User: The target is a (2Fe-2S) ferredoxin from Actinomycetes.

Target sequence: MSRRQRRRTPASDVDDRQVVVVCRGGDCGNRTKHPGFDHRAQLRRLRDEVDPGSTRVVSSTCLDACDHSNVVVVVPGTSGLERGGAAVWVGEVLDEATTAALVDWVGAGGPGVATEPVLVDLRAFRPSRLNRHELEEEIGRS

Starting minibinder: QRRPFTLARVEETLVEMPGIPDQYPGDPYRARRVLLRMTSRAIADLEDYGRNTPLSKRDRRYTRKAIRVLKRHRRRLEREIREEERRRRRAA

Co-folded model of the target and the binder:
């Protein structure tokens, strides 16, 4: 139990972690709209490969951003916020390279802490007020 | 459904860029110079594509965004390379 203490943050106290919100409602994860992409494997990869001591992965309902499916939102942790980072909304996350770039970026500290990879930056979009409202509803439900 | 040939070629370049540092272990200066060349070529290809191809509104928007993103990346690389060159001149 003590061998990896520095990688684990007690969940019962202040949660300083980044949050990776994986949209799985509406068009996100839809095999009819996005055939030939393994949506389940993508979610599994994100859950398996991020460090749970630094990053929480949440599967959300529809964030009302279906024009951008598949959507992943990377929400900065406390360290990222203090360094001026803000949530980054990433659309069309429909390939292994972009998924890998997200894993690497959050592992390096994500928004405010690590340089946004080109593949992520290229797919970043400006969320609407409704998109941000839906995100706040999803994060507050954990 | 499928992206035009020029956009697909640029995307392949972008997918390869994260692996460049591993090809030059212990030599981040050389990796950055290779990345600079790849980035500059991608920008040139996109600019030529935008000038010479009638584009839909969507493809024009994507092409302009990709150029903007890559130019920001290029400026960062140029700054990092210049800083390393200054360090090397001081050490010589």
């Amino acid at each position: 139990m003590s061998r990896r203490q520095r990688r684990r943050t007690p969940a019962s106290d202040v949660d300083d972690r980044q949050v990776v919100v994986v949209c799985r409602g509406g068009d996100c994860g839809n095999r009819t709209k996005h055939p030939g992409f393994d949506h389940r494997a993508q979610l599994r990869r994100l859950r398996d490969e991020v460090d749970p001591g630094s990053t929480r992965v949440v599967s959300s309902t529809c964030l009302d951003a279906c024009d951008h499916s598949n959507v992943v939102v990377v929400v900065p942790g406390t360290s990222g916020l203090e360094r001026g980072g803000a949530a980054v909304w990433v659309g069309e996350v429909l390939d292994e390279a972009t998924t890998a770039a997200l894993v690497d970026w959050v592992g390096a500290g994500g928004p405010g802490v690590a340089t946004e990879p080109v593949l992520v930056d290229l797919r970043a979009f400006r969320p609407s007020r409704l998109n941000r409202h839906e995100l706040e509803e999803e994060i507050g439900r954990s | 459904q499928r992206r035009p040939f020029t956009l697909a070629r640029v995307e392949e370049t972008l997918v390869e860029m994260p692996g460049i540092p591993d090809q030059y272990p212990g030599d981040p200066y050389r990796a950055r110079r290779v990345l600079l060349r790849m980035t500059s070529r991608a920008i040139a290809d996109l600019e030529d594509y935008g000038r010479n191809t009638p584009l839909s509104k969507r493809d024009r928007r994507y092409t302009r965004k990709a150029i903007r993103v890559l130019k920001r990346h290029r400026r960062r690389l140029e700054r990092e390379i210049r800083e390393e060159e200054r360090r090397r001149r001081r050490a010589a």

Advisor: Every structure and outcome here is a computed prediction, with nothing measured in a lab.

User: Binder V69, in helix 3, rests against target D121 and L122. How would predicted affinity compare in a mutant differing only by V69S?

Advisor: It is predicted to be far lower, so the starting design remains the template, the best design so far. No reliable complex emerges. Serine is probably too small and polar to replace valine's packing.

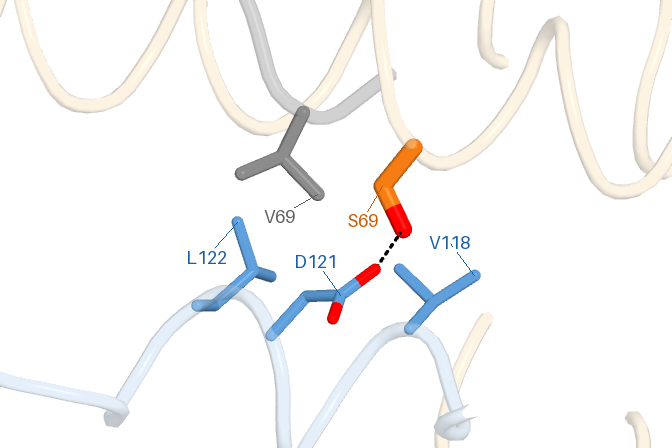
V69S is shown with the old side chain gray, the new one orange, and target V118, D121 and L122 blue. Here and below, any dashes link polar atoms that lie close in one sampled model; some don't hold up in repeat predictions, and the text doesn't count them.

User: In binder helix 3, K57 has no lasting target contact and R76 lies against target T115. Would a K57A, R76I mutant be expected to bind less well?

Advisor: No, it is predicted to bind better, and it becomes the template. A57 makes no steady contact and I76 only grazes T115, but binder H73 gains hydrogen bonds to target D121 and the E116 backbone. These may explain the gain, though neither swap can be credited alone.

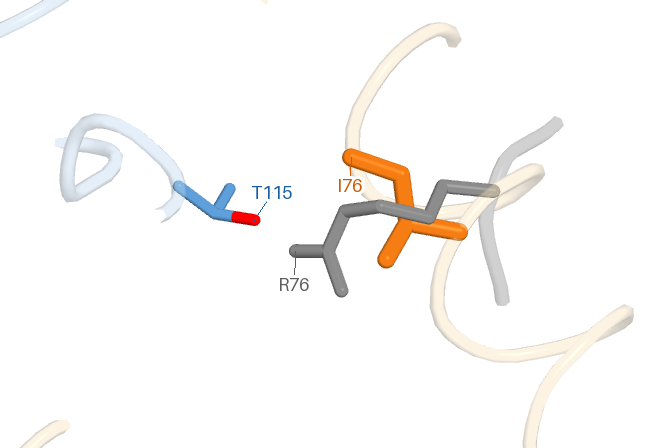
R76I is shown with target T115.

User: Besides making those bonds, binder H73 nestles against target P117 and V118. Is H73R a predicted improvement?

Advisor: No, a large regression. Arginine keeps the E116 and V118 contacts and forms a salt bridge with D121, but loses P117. Binder R58 also pairs with target E92, and binder V69 meets target L122. Histidine's compact fit seems to matter more than added charge pairs.

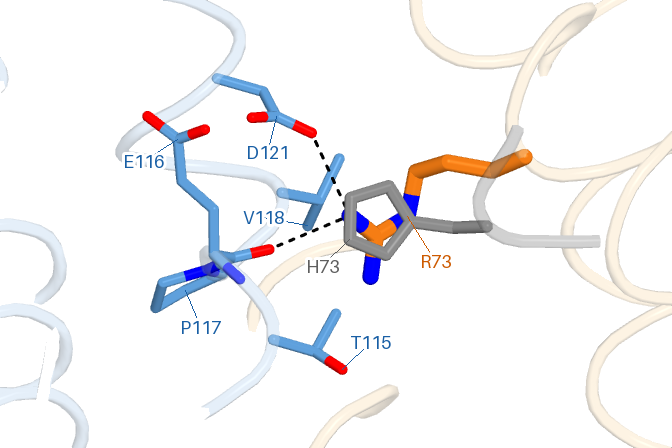
H73R is shown with target T115, E116, P117, V118 and D121.

User: Next door, binder R72 forms a salt bridge with target D121. What is the expected effect of R72M?

Advisor: It is expected to diminish binding. Methionine only brushes D121, and the lost charge pairing is the likely cost.

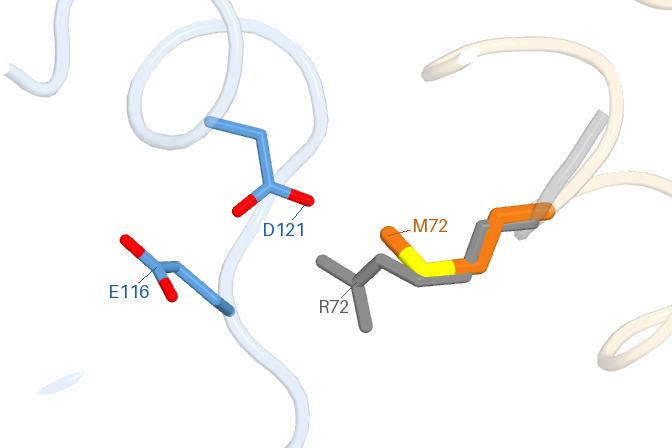
R72M is shown with target E116 and D121.

User: In helix 3, binder K65 leans on target L122 and hydrogen-bonds to the L122 and A124 backbone, while binder A66 grazes L122. Is the binder improved by K65R with A66S?

Advisor: It appears not; predicted binding worsens. R65 keeps those contacts and adds a bond to the target D121 backbone, S66 still grazes L122, and binder V69 gains packing there. However, binder Y62 loses L122, and binder L14 loses target V118 and L119. That lost hydrophobic packing may outweigh the gains.

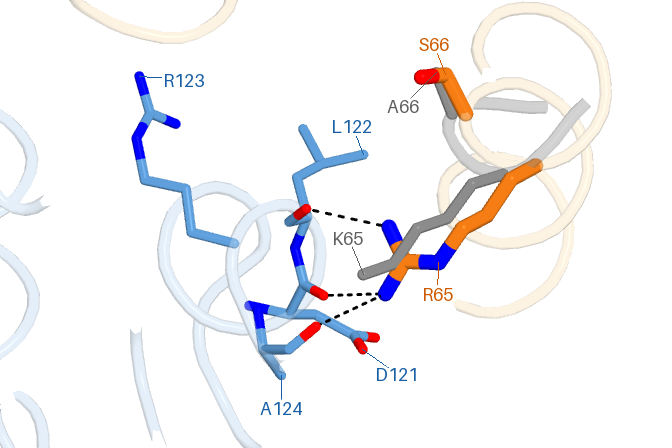
K65R and A66S are shown with target D121, L122, R123 and A124.

User: Binder L70, in helix 3, only just reaches target V118. Is L70K predicted to be deleterious?

Advisor: Yes, severely, and the binder cannot be placed with confidence. So light a contact hardly explains this, though a charge beside hydrophobic V118 may be costly.

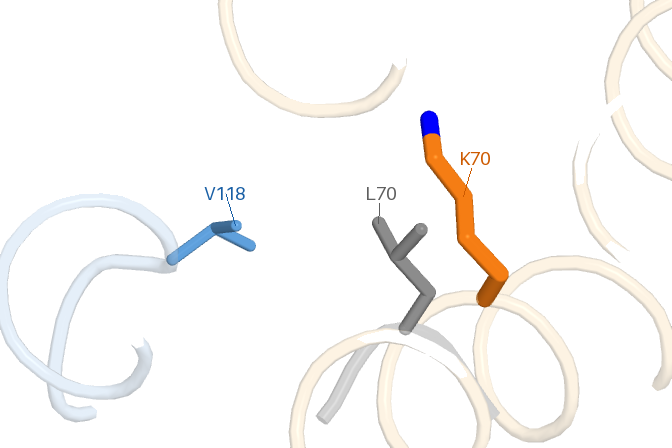
L70K is shown with target V118.

User: Imagine L70A with H73Y, changing both that light contact and the histidine bonded to target E116 and D121. How would modelled affinity compare?

Advisor: It comes out far lower than the template's, with no dependable predicted complex. Tyrosine may not fit histidine's niche, and alanine may remove support, but the effects cannot be separated.

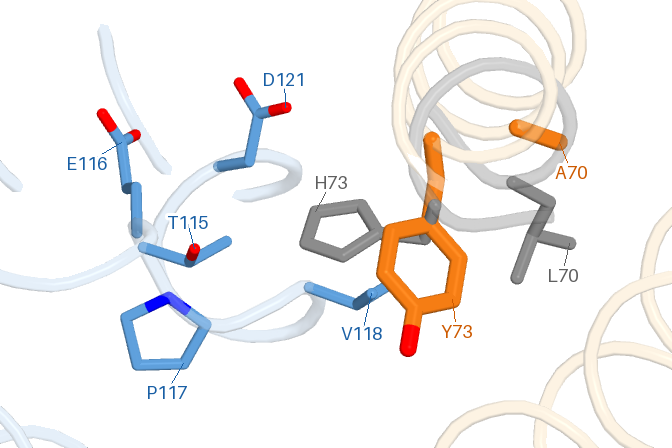
H73Y and L70A are shown with target T115, E116, P117, V118 and D121.

User: Binder K65 bonds to the target backbone, and A66 skims target L122. Would a K65M, A66L mutant be expected to bind less well?

Advisor: Yes, much less well, and its modelled position is uncertain. Methionine's side chain cannot donate lysine's hydrogen bonds, and leucine may crowd alanine's space. Either could be responsible.

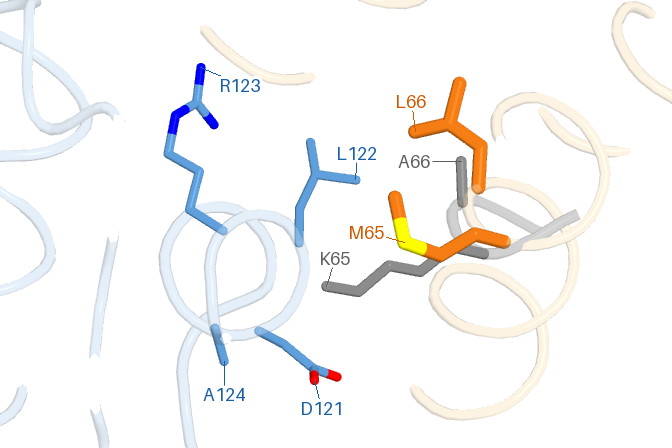
K65M and A66L are shown with target D121, L122, R123 and A124.

User: Does predicted binding improve with A66F, beside target L122, plus H73K, replacing the histidine bonded to target E116 and D121?

Advisor: No, it regresses sharply, leaving no trustworthy arrangement to inspect. Flexible lysine probably cannot mimic histidine's ring, and phenylalanine's bulk may contribute.

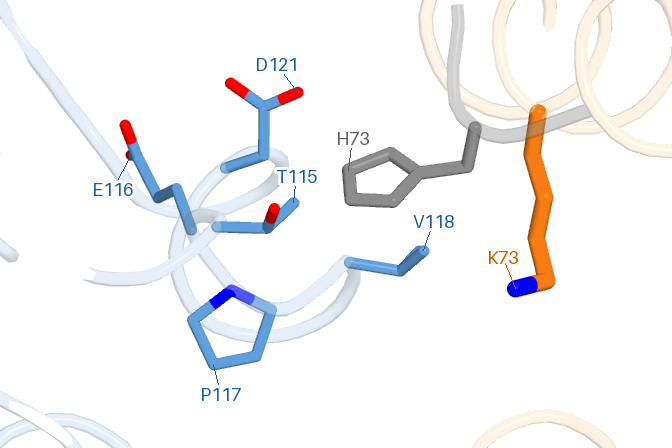
H73K is shown with target T115, E116, P117, V118 and D121.

User: At those same binder positions, what is the expected effect of A66W with H73N?

Advisor: Binding is expected to fall greatly, again without a convincing complex. Asparagine can hydrogen-bond but is shorter than histidine, while tryptophan is far larger than alanine. Either mismatch might spoil the fit.

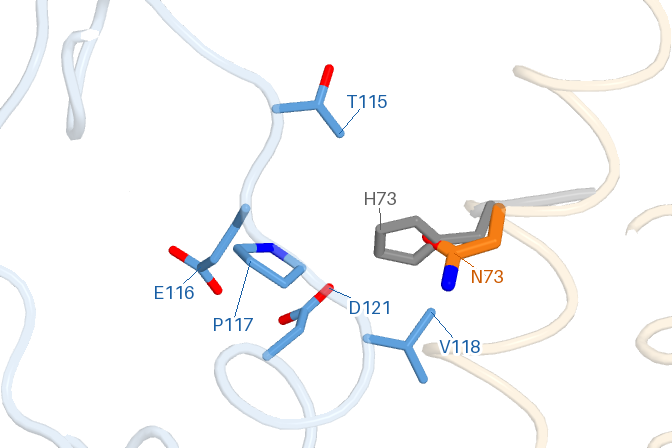
H73N is shown with target T115, E116, P117, V118 and D121, with the mutant laid onto the template's pose.

User: Binder R58, in helix 3, has no steady partner on the target. Is the binder improved by R58K?

Advisor: It appears not; predicted binding is about the same, so the template keeps R58. Lysine finds no partner either, and preserving the charge at an unengaged position probably disturbs little.

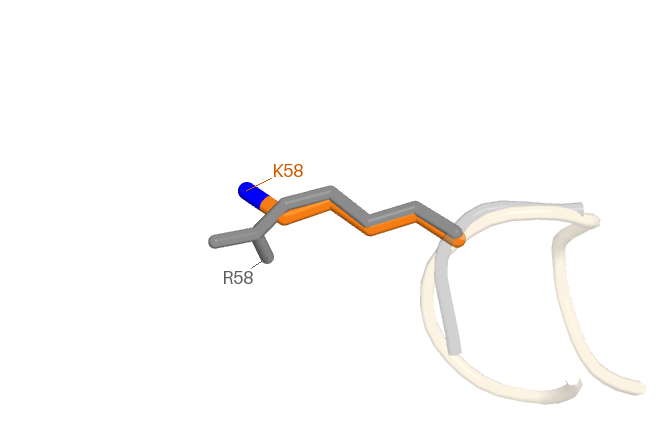
R58K is shown with no target residue close enough to draw.

User: Binder P18, in helix 1, also lacks a steady target contact. Is P18Q predicted to be deleterious?

Advisor: No, it is predicted to be highly advantageous, and this mutant becomes the template. Q18 hydrogen-bonds to the backbone of target A97 and packs against A101. Glutamine's longer, polar side chain likely reaches a target helix that proline cannot, and removing proline may also ease the binder's own helix.

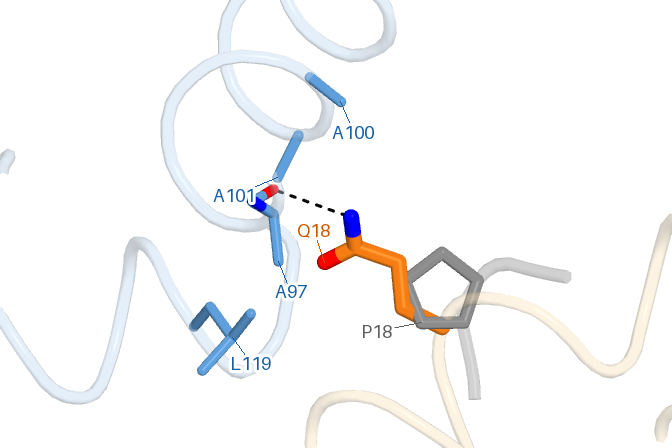
P18Q is shown with target A97, A100, A101 and L119.

User: In helix 1, binder E11 forms a salt bridge with target R123, near the like-charged target D95. Binder L14 sits against target V118 and L119. How would predicted affinity compare after E11D with L14F?

Advisor: It is predicted to be far lower. D11 keeps the salt bridge, and F14 keeps leucine's partners while adding target L122. Binder M17 gains V118, and binder Q18 gains L119 but loses its bond to target A97. The shorter acid or larger ring may shift helix 1 unfavorably despite the added packing.

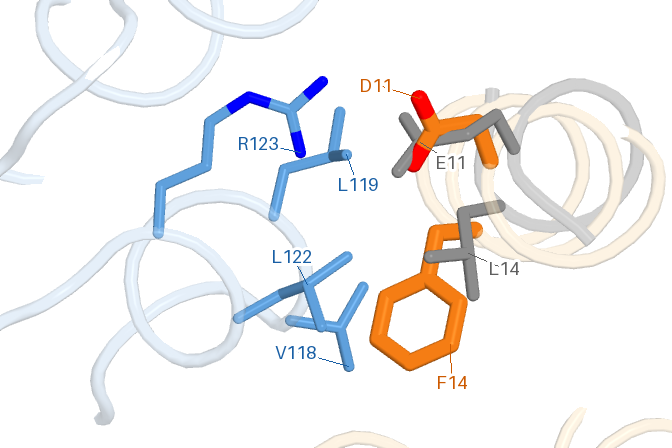
L14F and E11D are shown with target V118, L119, L122 and R123.

User: Binder K65 still bonds to the backbone of target L122 and A124. Would K65E alone be expected to bind less well?

Advisor: Yes, the prediction is much weaker binding. E65 loses those bonds and scarcely meets L122. Backbone carbonyls at the end of this target helix likely welcome a positive hydrogen-bond donor and repel glutamate.

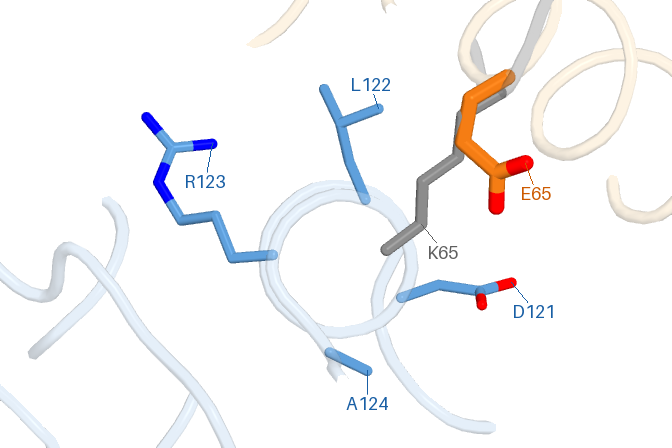
K65E is shown with target D121, L122, R123 and A124.

User: Binder A66 and L70 lightly touch target L122 and V118, respectively. Is A66W with L70V a predicted improvement?

Advisor: No, a large regression. W66 and binder V69 now press against L122, and V70 still grazes V118. But binder Y62 and K65 lose their packing with L122, and binder Q18 loses target A101. Tryptophan may displace its neighbors, though L70V could share the blame.

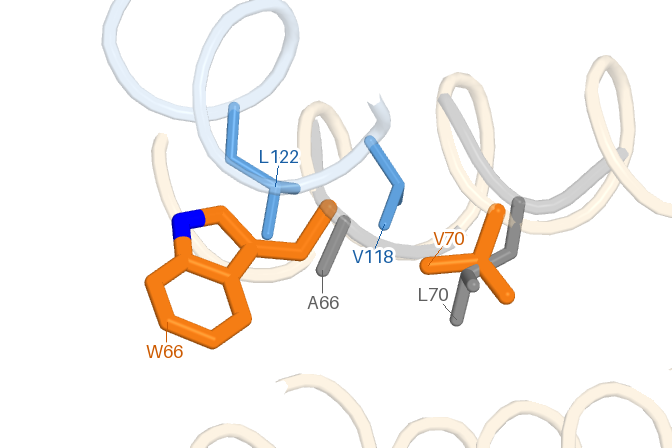
A66W and L70V are shown with target V118 and L122.

User: Binder L14 covers target V118 and L119, and binder L70 brushes V118. What is the expected effect of L14Y with L70A?

Advisor: Binding is expected to diminish greatly. Y14 keeps leucine's contacts and adds target L122, while A70 loses touch with the target. The contacts don't clearly explain so large a drop; the ring may be too bulky, or L70 may support the binder's fold.

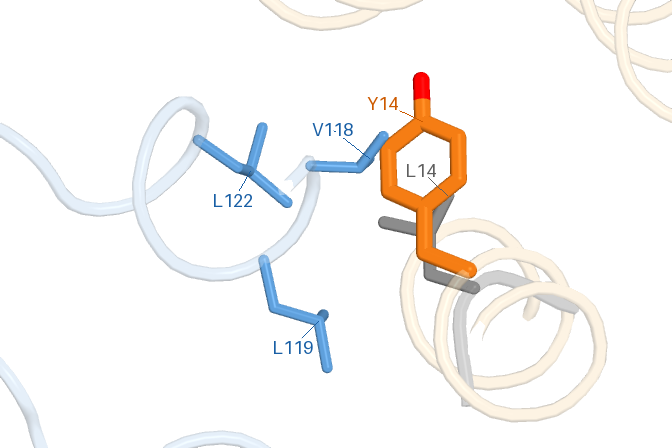
L14Y is shown with target V118, L119 and L122.

User: Which design comes out best?

Advisor: The template carrying K57A, R76I and P18Q. It is predicted to bind far better than the start, with a confidently modelled interface.

Its sequence: QRRPFTLARVEETLVEMQGIPDQYPGDPYRARRVLLRMTSRAIADLEDYGRNTPLSARDRRYTRKAIRVLKRHRRILEREIREEERRRRRAA

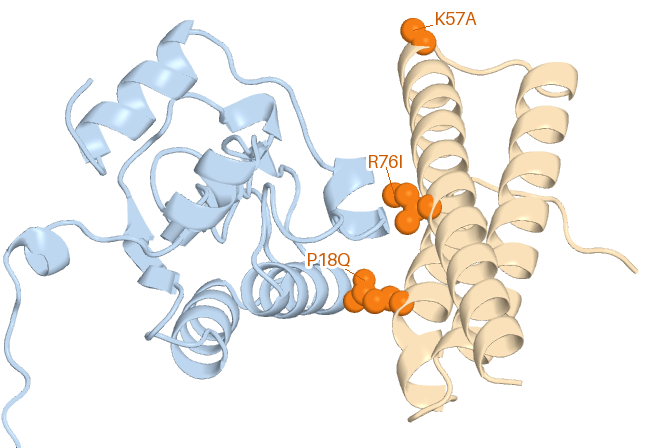
The whole final complex is shown with the target pale blue, the binder pale orange, and side chains that differ from the start as orange spheres.

User: What does this target want from a binder?

Advisor: The predictions favor snug hydrophobic packing on target V118, L119 and L122, surrounded by well-placed polar contacts.

On binder helix 1, they favor glutamine at 18, reaching target A97 and A101. The best design also keeps binder L14 on target V118 and L119, binder V15 on A97, and binder E11 paired with target R123.

On binder helix 3, they favor lysine at 65 for the target backbone, a small hydrophobic valine at 69, a positive arginine at 72 for target D121, and histidine at 73 for target E116, V118 and D121. Binder Y62 covers L122, though like V15 it is never varied. Alanine at 57 and isoleucine at 76 are supported only as a pair.

The predictions argue against an acid at binder position 65, serine at 69, methionine at 72, lysine at 70 and replacing H73. Bulk at 66, aromatic rings at 14 and smaller residues at 70 also look unfavorable, although those swaps appear only in combinations. Added contacts tend not to help when they cost existing ones.